# Editing a nanobody against a plasmid stabilization protein

The surface this nanobody covered was mostly loops, with a few strand residues and a little helix alongside. It belonged to a plasmid stabilization system protein from Planctomycetia, possibly just one domain of it. Every structure and every change in binding described here came from computation, and none was checked by experiment.

Target sequence: MPNSICIRPRARLDIVELAVFLGERNAELADRFLNACESTFQLLADSPGIGGAYPTTDQRLENLSVFRVSGFPNHVLFYYRRPQEIEIVRVLHGARDIDFILPET

Starting nanobody: EVQLVESGGGLVQAGGSLRLSCAASGSTSGLLRTGWYRQAPGKQRVVVASIGRLGGTKYSNSVKGRFTISRDNAKNTVYLQMNSLKPEDTAVYYCWLLKMSGVNYWGQGTQVTVSS

Computed backbone of the complex, before any changes:
Amino acid sequence: MPNSICIRPRARLDIVELAVFLGERNAELADRFLNACESTFQLLADSPGIGGAYPTTDQRLENLSVFRVSGFPNHVLFYYRRPQEIEIVRVLHGARDIDFILPET
Amino acid sequence: EVQLVESGGGLVQAGGSLRLSCAASGSTSGLLRTGWYRQAPGKQRVVVASIGRLGGTKYSNSVKGRFTISRDNAKNTVYLQMNSLKPEDTAVYYCWLLKMSGVNYWGQGTQVTVSS
Repeated sequence: MPNSICIRPRARLDIVELAVFLGERNAELADRFLNACESTFQLLADSPGIGGAYPTTDQRLENLSVFRVSGFPNHVLFYYRRPQEIEIVRVLHGARDIDFILPET
Repeated sequence: EVQLVESGGGLVQAGGSLRLSCAASGSTSGLLRTGWYRQAPGKQRVVVASIGRLGGTKYSNSVKGRFTISRDNAKNTVYLQMNSLKPEDTAVYYCWLLKMSGVNYWGQGTQVTVSS
């Protein structure tokens, strides 16, 4: 059984907001980013263990994993490995204050 | 490509203090978060403290108010100031560094022993 991909509503908004921001600079860049997100989701569904553990003291974030968006090294993807599923929690630019954003998710 | 070297561990009396250092060599570009785990005898590793690339700190409940993590970006060094030490703080303390790529790096560990 292949892993399914579940994208949280907030992560869907993250992706749209990032694509819009990138598209203001270059319309082709927005399309490349959306394609990169889809490719990365497929890669994680195939190989859920390739991300790194996000070390945390917050039990709400227990077992959270981190990976980059393929071809976009400054865009960080946060996900959980669930039974037969990859749950995408957030997609964020690494310049943001991730320390405050993640606990509010 | 990143090497982490811990120092500052040792034997200390309960109520005492130690300061751990973790020096990183190699490229730390893409740093997402860095910090400390500890592993007590017969226990699993647990996160003690961490600091994000923008300076946000997090602590386990067992060390809040006693431990302070800080980072010196010019020296690529993270510190853990440990005050009011208790015998239950006895463990091997490991420095770790997580990059935005998802790659984790670990130090060799430094022993901290707190005697009554």

Numbering ran sequentially along each chain, without an antibody scheme. At the start, binder L32, R33 and L98 gathered around target Y54, while binder Y37, V47 and W96 met target P55. A script chose the edits, and each trial was compared with the best design so far, the parent.

## G to Y at position 30, K to E at position 58

We began with two binder edits. G30, in CDR1, had no lasting contact, and K58, in CDR2, only grazed target T57, D99 and P103.

The pair brought a predicted gain and became the parent. Y30 lay against target P73 and N74, while E58 hydrogen-bonded to target T56 and T57, including the T57 backbone. Either the added aromatic surface or the new bonds could have helped.

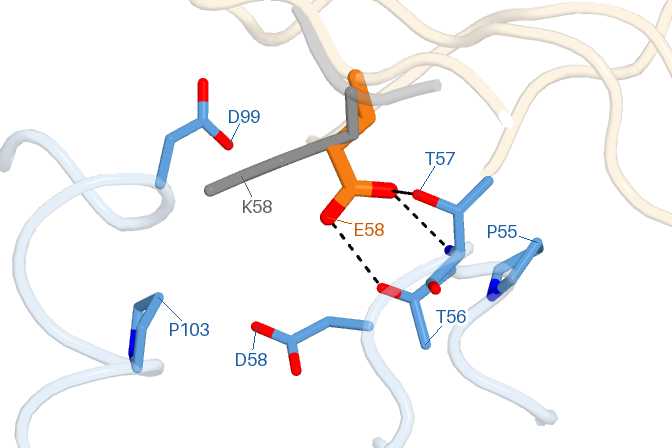
K to E at position 58, with the old side chain gray, the new one orange, and target residues including T56, T57 and D99 blue. These views use one predicted model apiece and draw its polar contacts as dashes; the text goes by what most predictions agree on, which may be fewer bonds.

## E to L at position 58

Next, leucine replaced the glutamate bonded to target T56 and T57.

Predicted affinity fell sharply, and the parent stayed. L58 merely brushed T57, and binder N104 lost its bond to the target A53 backbone. A hydrocarbon side chain cannot accept hydrogen bonds, which probably explained the drop.

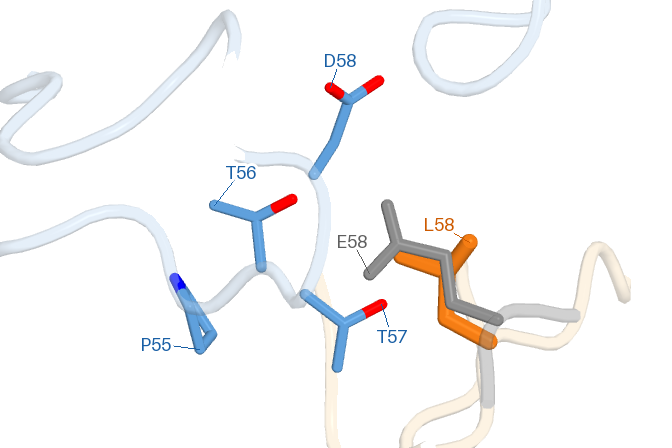
E to L at position 58, beside target P55, T56, T57 and D58.

## Y to G at position 30, M to P at position 100

Binder Y30 had rested on target P73 and N74, and M100, in CDR3, on target N74, V76 and G94.

With both replaced, the design was predicted to bind far worse and was dropped. G30 held no steady contact. P100 kept V76 and made a backbone hydrogen bond with target R68, while binder L32 also reached V76. These additions apparently could not offset the lost packing, though neither edit was tested alone.

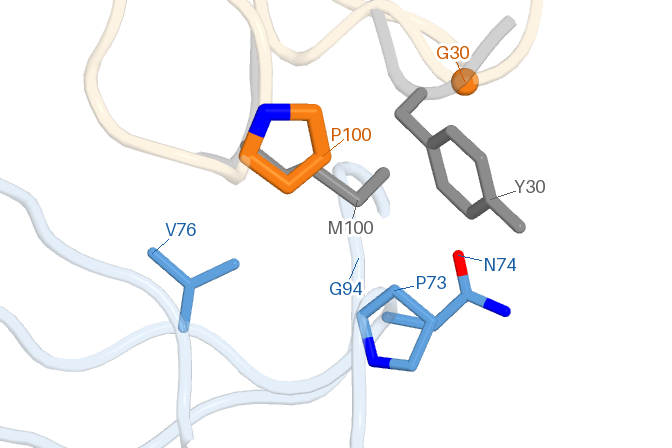
M to P at position 100 and Y to G at position 30, near target P73, N74, V76 and G94.

## G to T at position 52

The binder's G52, in CDR2, made only glancing contact with target D99.

Threonine there gave a predicted loss and was not kept. It touched D99 just as lightly, and binder R33 gained a hydrogen bond to target Y54. The contacts did not explain the loss.

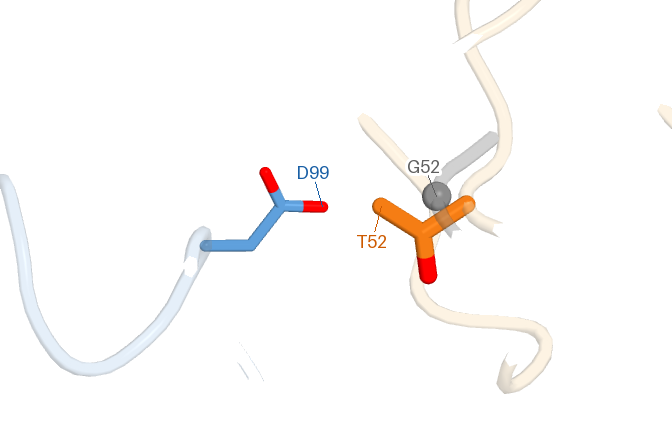
G to T at position 52, next to target D99.

## Y to H at position 59

Binder Y59, in CDR2, had a backbone hydrogen bond to target T57.

Predicted binding was essentially unchanged, so the parent remained. H59 only skimmed T57, suggesting that this bond contributed little.

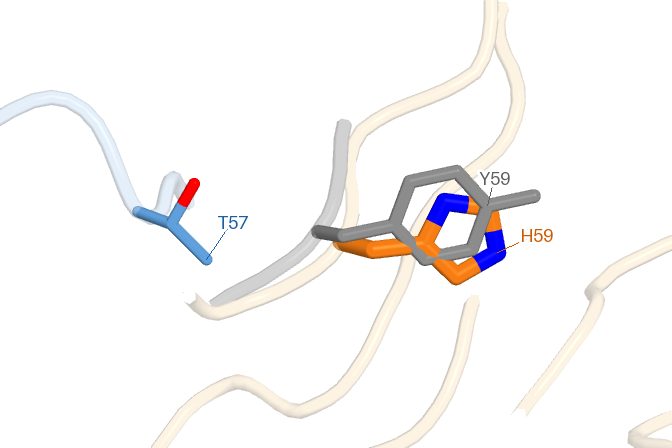
Y to H at position 59, next to target T57.

## G to L at position 102

In the parent, CDR3 residue G102 sat lightly against target G52 and V66.

Leucine caused a large predicted loss and was discarded. The nanobody could no longer be placed reliably on the target. Perhaps there was no room for a side chain, or the loop needed glycine's backbone freedom.

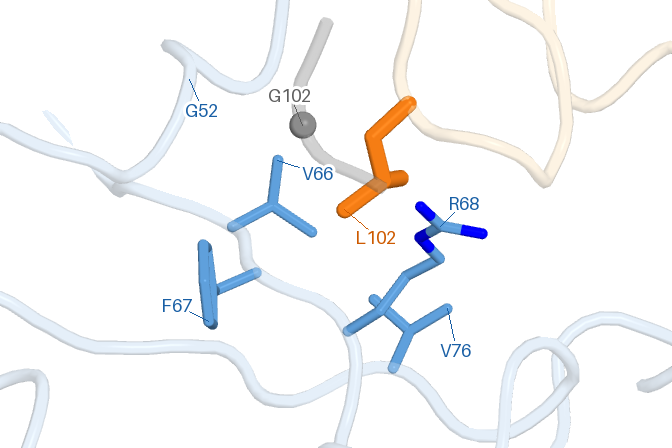
G to L at position 102, near target G52, V66, F67, R68 and V76.

## N to G at position 104

Further along CDR3, N104 hydrogen-bonded to the target A53 backbone.

Removing its side chain left predicted affinity about level, and the parent stood. G104 had no persistent contact, so the bond looked dispensable and was probably not behind the earlier drop with L58.

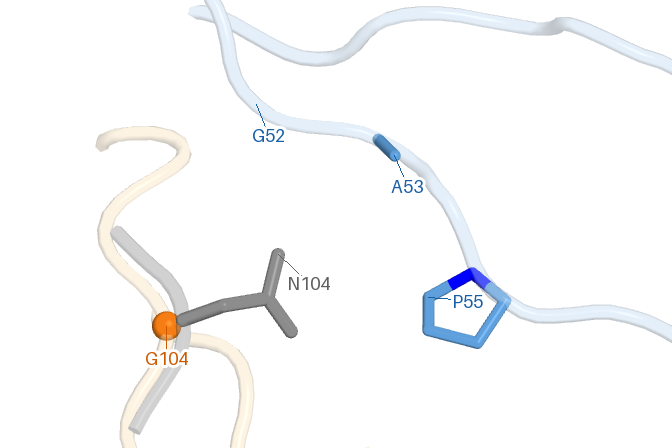
N to G at position 104, near target G52, A53 and P55.

## R to F at position 33

Binder R33, in CDR1, leaned on target Y54 and formed a salt bridge with target D99.

The phenylalanine variant was predicted to bind much worse and went no further. Its position on the target was uncertain. A ring might still pack against tyrosine, but it could not supply the positive charge that D99 likely favored.

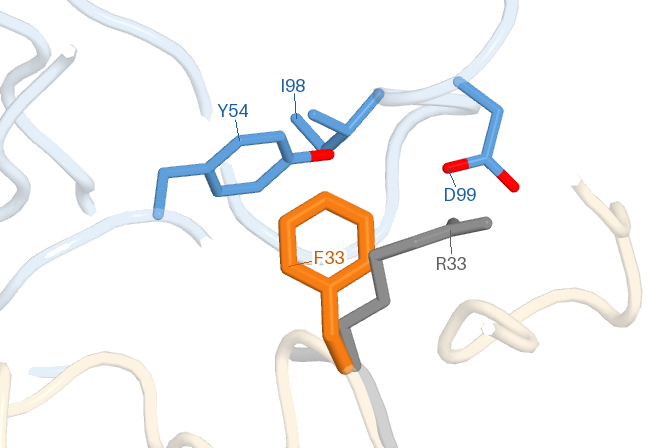
R to F at position 33, laid onto the parent's pose, with target Y54, I98 and D99.

## L to Y at position 32, Y to T at position 59

Binder L32 nestled among target Y54, V66, F78 and I98, while Y59 made its backbone bond to target T57.

Predicted affinity dropped steeply, no dependable arrangement emerged, and the parent stayed. A bulkier, more polar tyrosine may have fitted L32's hydrophobic site poorly. Position 59 had tolerated histidine, but that did not clear threonine of blame.

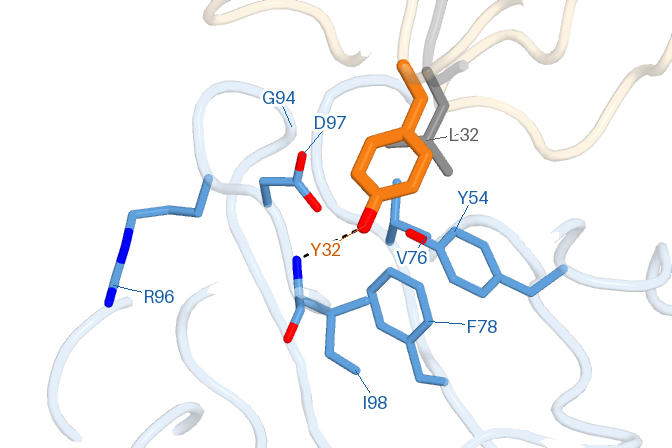
L to Y at position 32, among target residues including Y54, V76, F78 and I98.

## G to A at position 56, G to L at position 102

Here two binder glycines changed: G56, in CDR2, which grazed target D99, and G102, which grazed target G52 and V66.

The result was a large predicted loss with an unresolved binding mode, and neither edit survived. L102 had done the same alone, so we learned little about A56.

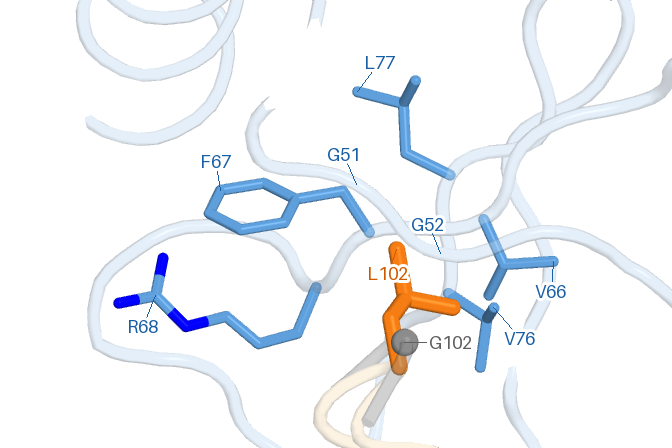
G to L at position 102, laid onto the parent's pose, near target G52, V66, F67 and R68.

## E to H at position 58

This trial returned to binder E58 and its hydrogen bonds with target T56 and T57.

Histidine was predicted to bind far worse, so glutamate stayed. H58 kept only a faint contact with target D99. Polarity alone seemed insufficient: the threonines apparently suited the reach and accepting oxygens of glutamate.

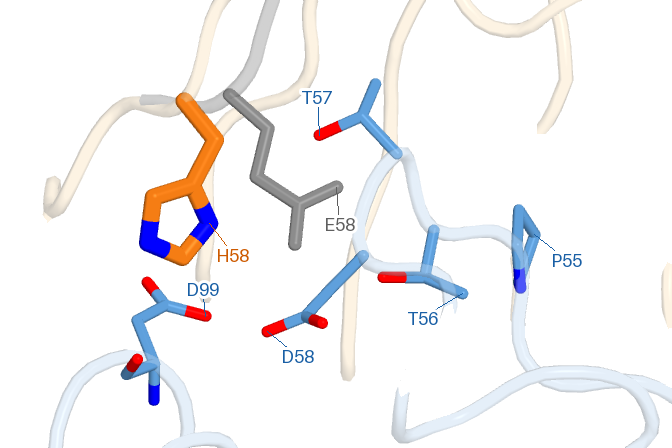
E to H at position 58, near target T56, T57, D58 and D99.

## G to N at position 102

Asparagine now replaced binder G102, with its light contacts to target G52 and V66.

Predicted affinity plunged, and the edit was rejected. The model found no trustworthy placement. With polar and hydrophobic replacements faring alike, space or backbone shape seemed the likelier constraint.

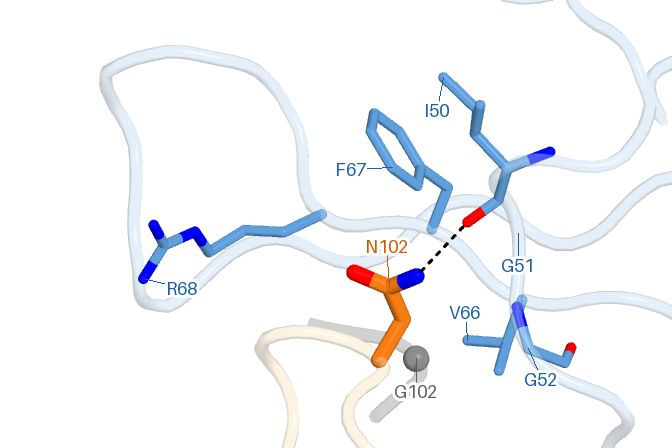
G to N at position 102, near target G51, G52, V66 and R68.

## M to L at position 100, G to F at position 102

Binder M100 had covered target N74, V76 and G94, and G102 had just reached target G52 and V66.

Together the edits produced a heavy predicted loss, left the docking uncertain, and were set aside. F102 was the natural suspect given the other replacements there, but L100 was never isolated.

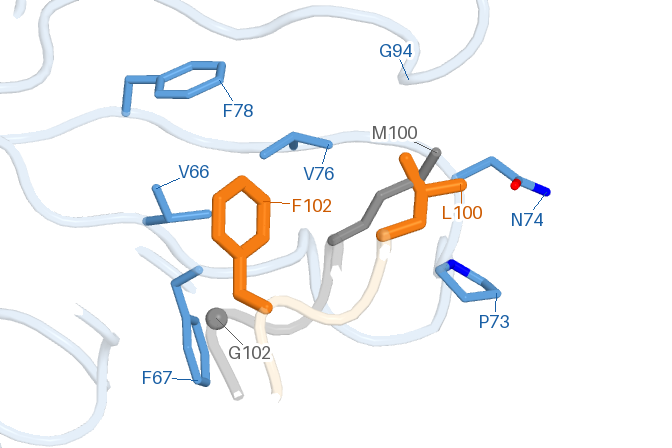
M to L at position 100 and G to F at position 102, laid onto the parent's pose, near target V66, N74, V76 and G94.

## L to F at position 98

Binder L98, in CDR3, rested against target Y54.

With phenylalanine, predicted affinity rose, and this design became the parent. F98 spread across target G52, A53, Y54, P55 and V66. The broader ring probably covered this largely nonpolar patch more fully, outweighing the loss of binder N104's bond to A53.

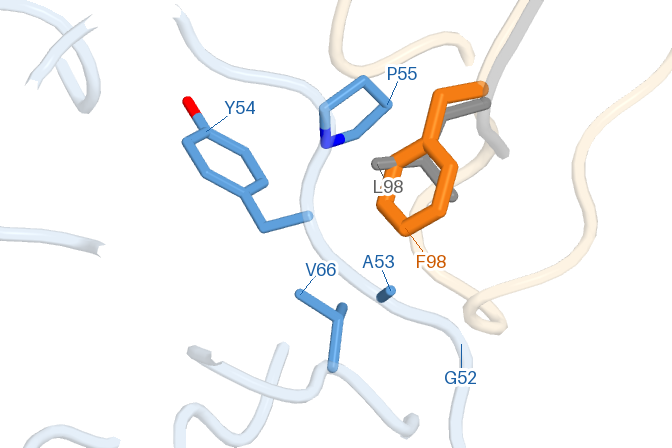
L to F at position 98, against target G52, A53, Y54, P55 and V66.

## W to F at position 96

Nearby in CDR3, W96 lay on target P55.

The phenylalanine version was predicted to bind better and took over as parent. F96 still met P55, and binder E58 no longer sat close to the like-charged target D58. The smaller ring may have allowed a shift that eased this repulsion.

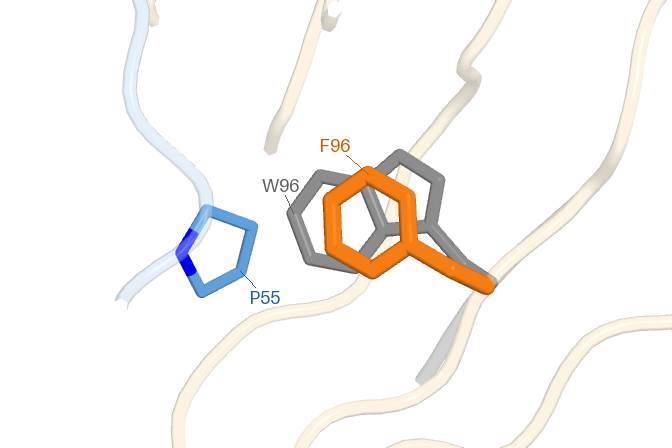
W to F at position 96, against target P55.

## Y to W at position 30, S to P at position 101

Binder Y30 contacted target P73 and N74, while S101, in CDR3, skimmed target V66, F67 and R68.

A large predicted loss followed, with no settled binding position, and the parent was retained. Tryptophan may have been too bulky, or proline may have distorted CDR3; the trial could not separate them.

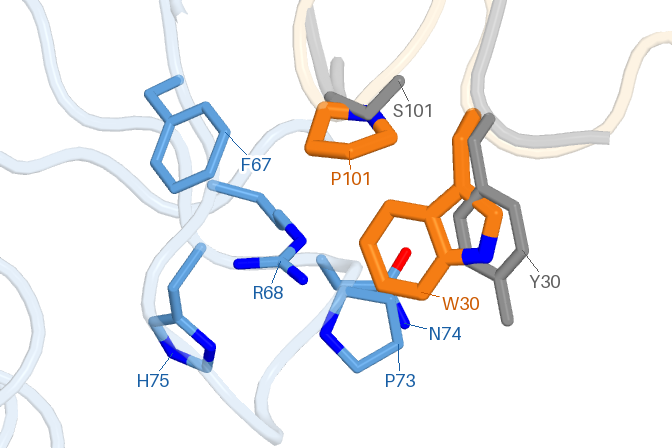
Y to W at position 30 and S to P at position 101, laid onto the parent's pose, near target F67, R68, P73 and N74.

## S to E at position 50

The binder's S50, in CDR2, made slight contact with target P55.

Glutamate sent predicted affinity far down and was not adopted. No credible placement remained. Plausibly, a longer, charged side chain crowded the nonpolar packing around P55.

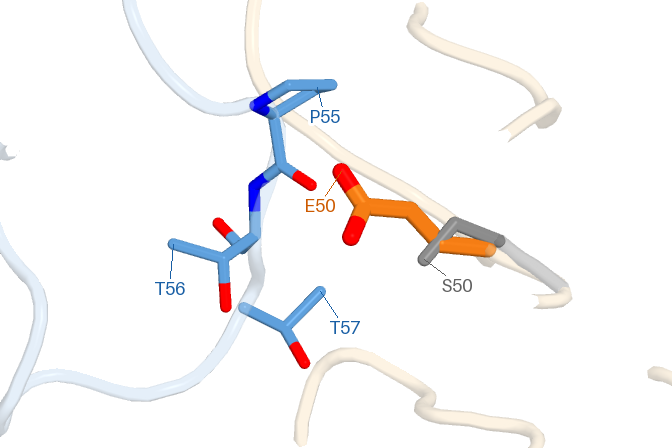
S to E at position 50, laid onto the parent's pose, near target P55, T56 and T57.

## The design as a whole

The best design carried four edits: G to Y at position 30, K to E at position 58, W to F at position 96 and L to F at position 98. It was predicted to bind far better than the start, with a confidently modelled interface.

Final nanobody: EVQLVESGGGLVQAGGSLRLSCAASGSTSYLLRTGWYRQAPGKQRVVVASIGRLGGTEYSNSVKGRFTISRDNAKNTVYLQMNSLKPEDTAVYYCFLFKMSGVNYWGQGTQVTVSS

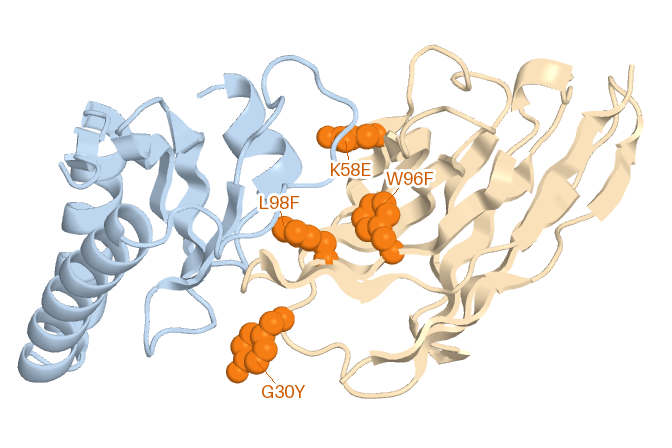
The final complex, with the target pale blue, the binder pale orange, and side chains that differ from the start as orange spheres.

## What this target wants from a binder

The predictions favored nonpolar coverage of target Y54 and P55, supplied by binder L32, V47, F96 and F98. Phenylalanine did better than leucine at 98 and than tryptophan at 96, so fit seemed to matter more than bulk. Binder Y30 and M100 extended the packing toward target P73, N74 and V76, although their separate contributions remained unknown.

Among polar contacts, the predictions favored glutamate at binder position 58 for target T56 and T57, and arginine at 33 for target D99. Binder positions 59 and 104 each tolerated a substitution. What the predictions argued against was replacing E58 or R33 with side chains unable to make their bonds, putting glutamate at 50, or adding bulk at the binder's glycines, at 52 and especially at 102.